Student: A methionine in one of the target's loops has both a leucine and a tyrosine of the binder lying against it. The target is a glycosyltransferase family 8 protein from Brachyspira pulli, possibly a single domain.

Target sequence: MIEMNICLACDNNYAKYMGTAIASILKNSLEDEKIIFHLIDGGITKENKEKILSLKSIKECEIKFYTPDIEMYNEWFEKATFKGYLSPAMYYRLSISTLIPNVDTILYLDSDIVVTGSLKELFLMDIENYYAIVVEHPKSLVGNIADKYFCSGFLLINNKLWKESNIEKQFNEYFNNNYKTIMGDQDILNGVLKDKVKFLDEKWSFFAEKSYHYEEPDLNNAIIIQYPGSEKPMGED

Starting nanobody, numbered sequentially along the chain: QVQLQESGGGLVQPGGSLRLSCAASGTTIRYHLMGWYRQAPGKERELVASINSKGVTGYAESVEGRFTISRDNVKNTLYLQMNSLKPEDTAMYYCRDGNTGSWGQGTQVTVSS

Tutor: That is target M183, met by binder L33 and Y37. Nearby, binder R96 forms a salt bridge with target D187. Every structure and outcome here is computed, with nothing measured.

Student: What does G35S, in the binder's CDR1, do?

Tutor: It ranks far worse and leaves no reliable pose. G35 only grazes target M183. There may be no room for a side chain here, but that is an inference.

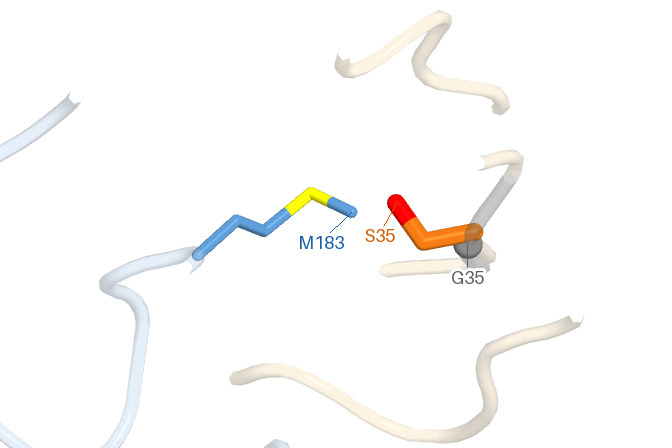
G35S near target M183, with the old side chain gray, the new one orange and target residues blue. Dashes in these pictures mark polar contacts in a single prediction; the text follows the consensus of the predictions, so the two can differ.

Student: And the same swap in CDR3, G101S?

Tutor: Predicted affinity rises, making this the best design so far. The glycine skims target G143 and Y149, whereas serine rests against Y149, plausibly filling a small gap. Binder L47 also gains contact with target T181.

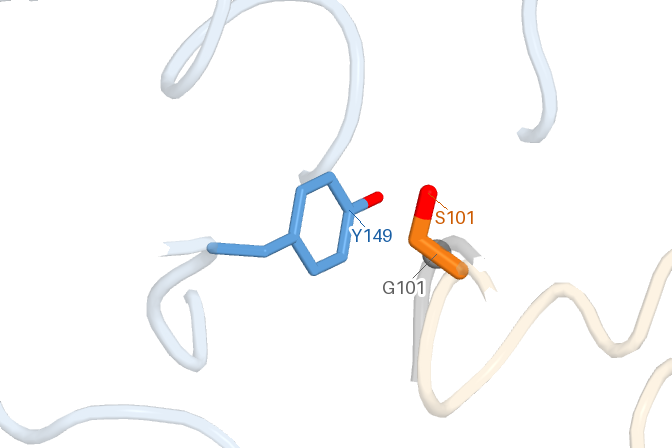
G101S beside target Y149.

Student: Keeping S101, what about T27S in CDR1 with G98E in CDR3?

Tutor: A large predicted loss. The pose shifts, and residue 27 trades its hydrogen bond to the target's S211 backbone for one to E209. E98 reaches target Y85 and M183, but binder V2 and G26 lose their contacts with K139, and H32 its bond to S211. The new contacts apparently don't compensate, though this step cannot separate the swaps.

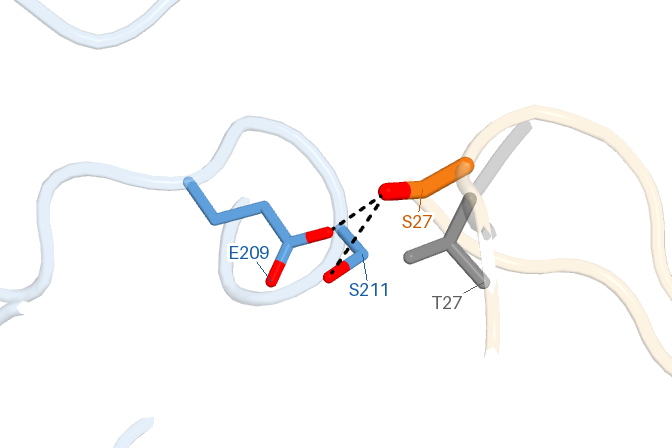
T27S near target E209 and S211, with the old binder laid onto the new pose.

Student: How do Y31E and M34V, both in CDR1, fare?

Tutor: They rank worse. Y31 lies against target E231 and hydrogen-bonds to it. Glutamate touches target E209 instead and puts a negative charge close to E231, so repulsion is a likely contributor. Residue 34 hardly reaches target M183 either way, but may share the blame.

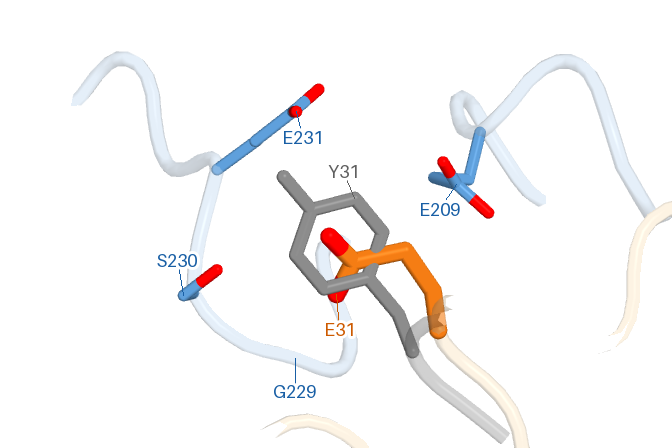
Y31E among target E209, G229, S230 and E231.

Student: What about Y31H alone?

Tutor: The prediction is essentially unchanged, so we keep tyrosine. Histidine only brushes target E209, S230 and E231, which suggests the tyrosine's hydrogen bond is dispensable.

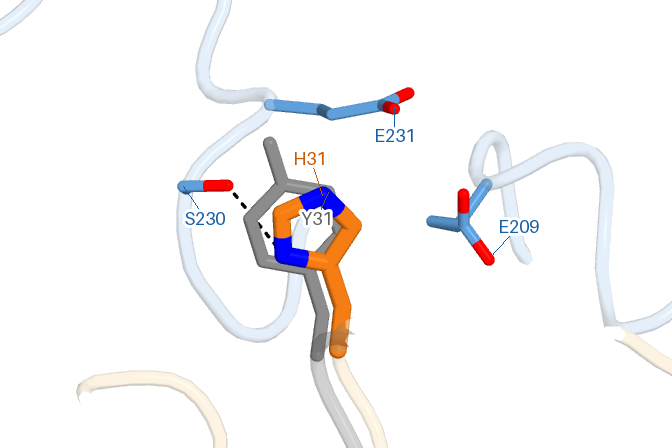
Y31H near target E209, S230 and E231.

Student: And Y31R?

Tutor: It underperforms badly in silico. Arginine hydrogen-bonds to target S230 and forms no salt bridge with either glutamate. Binder K54 gains contact with target Y85, but H32 comes off Y212 and R45 loses its backbone bond to T181. A long, flexible side chain seems a poor substitute for a ring, even with a complementary charge.

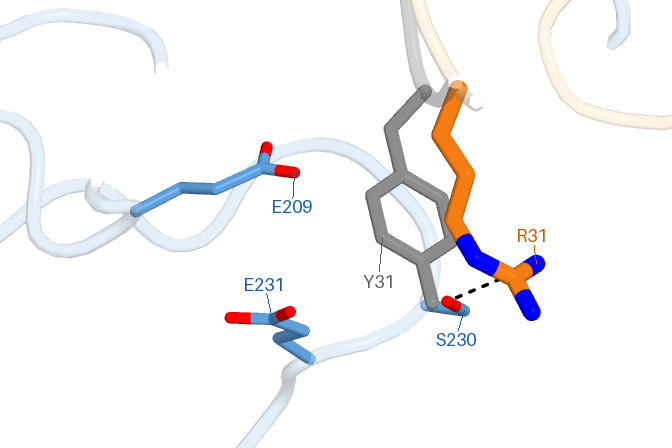
Y31R near target E209, S230 and E231.

Student: Staying in CDR1, what do T28S and H32G do?

Tutor: They are expected to hurt. H32 hydrogen-bonds to target S211 and leans on Y212, while glycine holds no lasting contact. Residue 28 stays marginal, and added contacts from binder Y31 and K54 don't make up the difference. Losing the histidine is the likelier cause, though it isn't isolated.

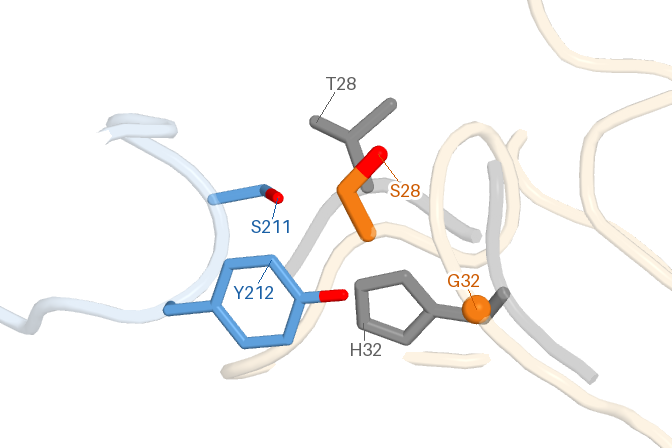
H32G and T28S beside target S211 and Y212.

Student: In CDR3, how about R96Q with N99R?

Tutor: Predicted affinity falls sharply, and the pose changes. R96 has the D187 salt bridge and touches M183. N99 bonds to target H137 and Q186 through its backbone, and both bonds to and lies against Y212. Neither replacement keeps a steady contact, so two likely anchors go at once.

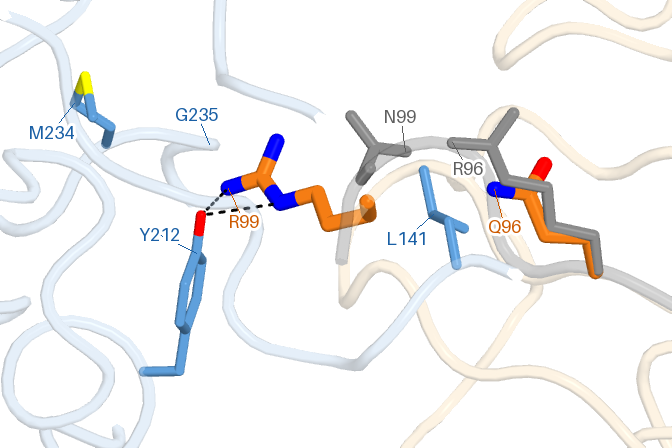
N99R and R96Q with target L141, Y212, M234 and G235, the old binder laid onto the new pose.

Student: What happens with S53F in CDR2, together with Y59N?

Tutor: The pair ranks far worse, with no trustworthy pose. Binder S53 and Y59 only skim target G229 and T81, respectively. Phenylalanine might crowd the interface, or the tyrosine might support the nanobody's fold; the contacts can't say.

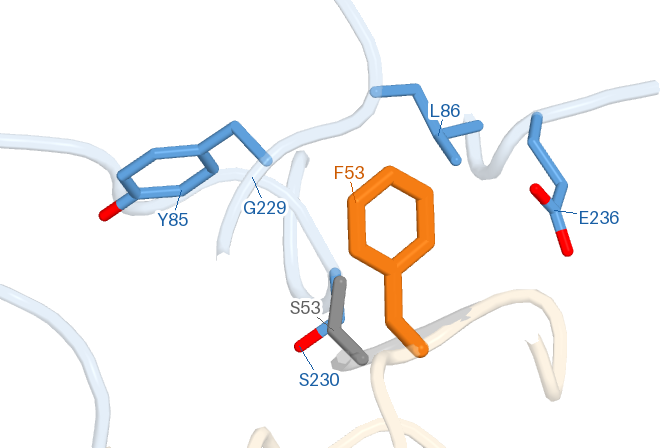
S53F near target Y85, L86, G229, S230 and E236.

Student: And Y31W with K54E in CDR2?

Tutor: That outperforms the best design so far in silico, and both swaps carry forward. Tryptophan gives up the E231 bond and lies against target E209 and S230, where a broad ring can cover more surface. Residue 54 just grazes target L86 before and after. The contacts point toward tryptophan, but the charge reversal could matter too.

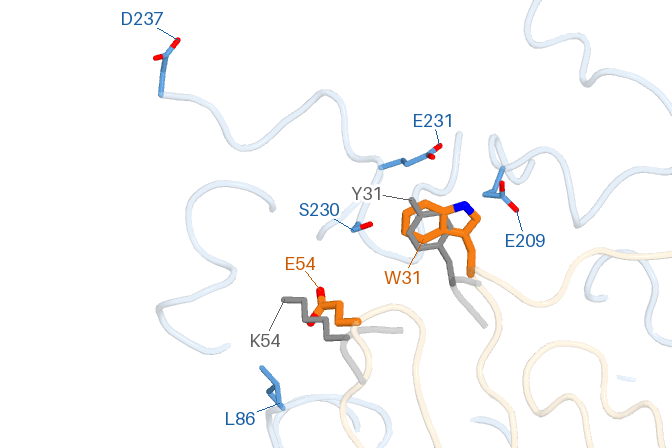
Y31W and K54E with target L86, E209, S230, E231 and D237.

Student: From there, what do Y59E and R96F give?

Tutor: A large predicted loss, and the pose is too uncertain to read. Phenylalanine cannot replace R96's salt bridge to target D187. Y59 has only a faint contact with target T81, yet its share remains unknown, since both steps that change it also change something else.

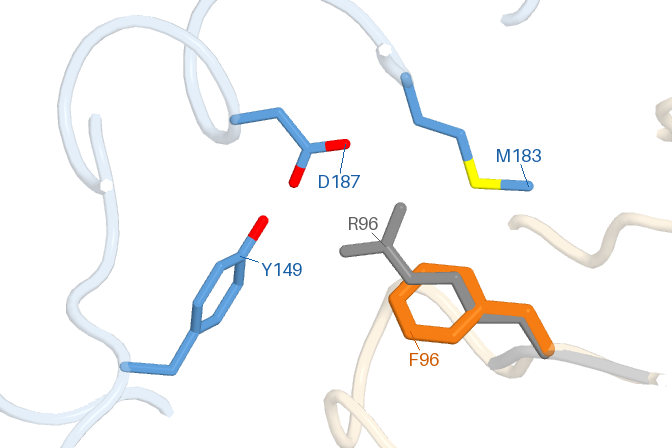
R96F near target Y149, M183 and D187, with the variant laid onto the earlier design's pose.

Student: What about H32Q in CDR1 with T100L in CDR3?

Tutor: They are expected to hurt considerably. Glutamine loses the histidine's hold on target S211 and Y212 and merely brushes E209. Leucine meets target H137 and P138, whereas threonine lies against K139. Binder V2 and G26 also lose K139, and T27 its bond to S211, so the damage seems to spread beyond either swap.

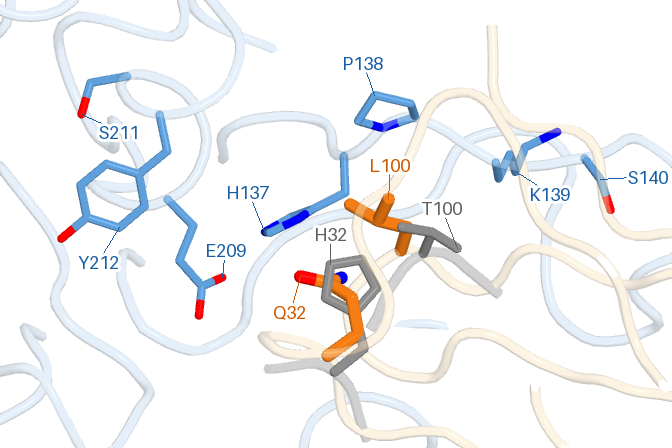
T100L and H32Q with target H137, P138, K139, S140, E209, S211 and Y212.

Student: How does T28N do by itself?

Tutor: It ranks worse. Asparagine makes fuller contact with target S211 than threonine does, and binder N99 gains contact with H137. However, the G26 bond to K139, the H32 bond to S211 and the W31 contact with S230 all disappear. The larger side chain probably nudges CDR1 out of place.

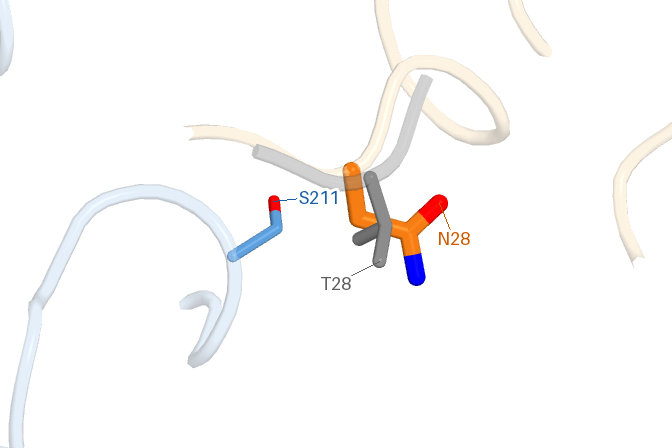
T28N beside target S211.

Student: And S53D?

Tutor: Predicted affinity drops steeply. Serine has no steady target contact in this design, and aspartate only skims Y85 and S230. Binder L47 loses contact with target T181, and R96 with M183. These changes don't fully explain the drop, but together with the phenylalanine step they suggest little tolerance for larger side chains.

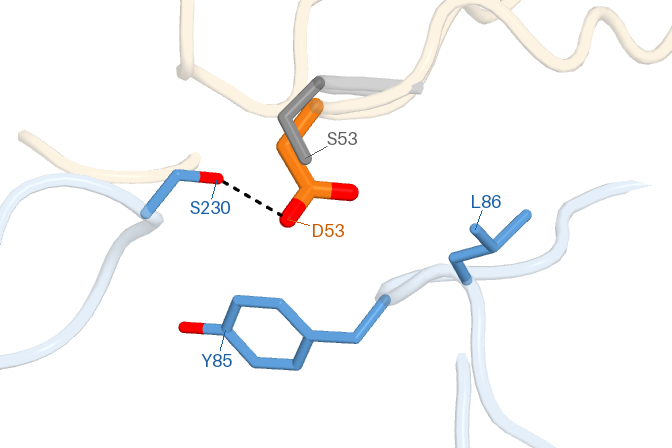
S53D near target Y85, L86 and S230, with the old binder laid onto the new pose.

Student: What does S102N in CDR3 do?

Tutor: It gives a predicted gain and becomes the best design so far. Serine hardly reaches target K139 and L141, while the longer asparagine hydrogen-bonds to the K139 backbone. That bond apparently outweighs the loss of binder R96's contact with M183.

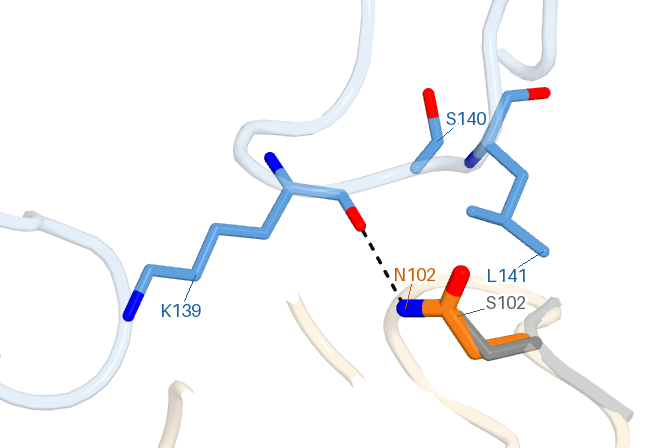
S102N beside target K139, S140 and L141.

Student: With N102 in place, what about T27S alone?

Tutor: It underperforms in silico. Serine keeps the bond to the target's S211 backbone and adds contact with K139, so the contacts don't explain the loss. Threonine's methyl group may help shape CDR1.

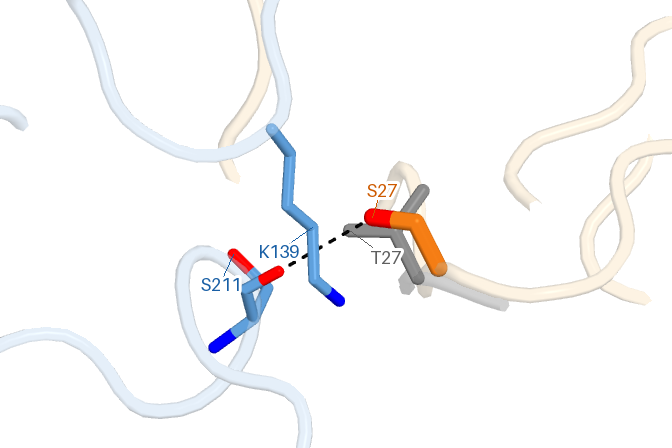
T27S near target K139 and S211.

Student: Which design comes out best overall?

Tutor: The one carrying Y31W, K54E, G101S and S102N. It ranks far better than the start, and its predicted interface is confident.

Final sequence: QVQLQESGGGLVQPGGSLRLSCAASGTTIRWHLMGWYRQAPGKERELVASINSEGVTGYAESVEGRFTISRDNVKNTLYLQMNSLKPEDTAMYYCRDGNTSNWGQGTQVTVSS

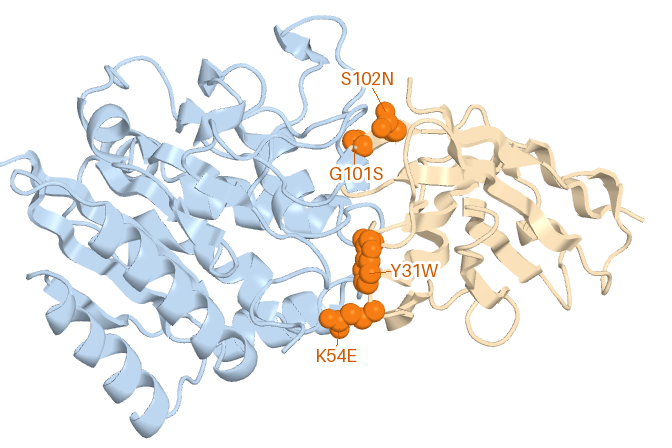
The final complex, with the target pale blue, the binder pale orange and side chains that differ from the start as orange spheres.

Student: So what does this target want from a binder?

Tutor: The predictions favor hydrophobic cover around target F82 and M183, supplied by binder L33, Y37 and L47, although those residues are never varied. They favor R96 opposite target D187, and H32 and N99 hydrogen-bonding at target S211 and Y212, with the caveat that each is changed only in paired swaps.

Around that core, they favor a ring at binder position 31 against target E209 to E231, with tryptophan, alongside E54, ranking best. Small polar side chains suit the end of CDR3: serine at 101 against target Y149, and asparagine at 102 bonding to the K139 backbone.

They disfavor a charge at binder position 31, enlarging G35 or S53, and replacing T27 or T28. Above all, they disfavor swaps that add a local contact while loosening CDR1's hydrogen bonds to target K139 and S211.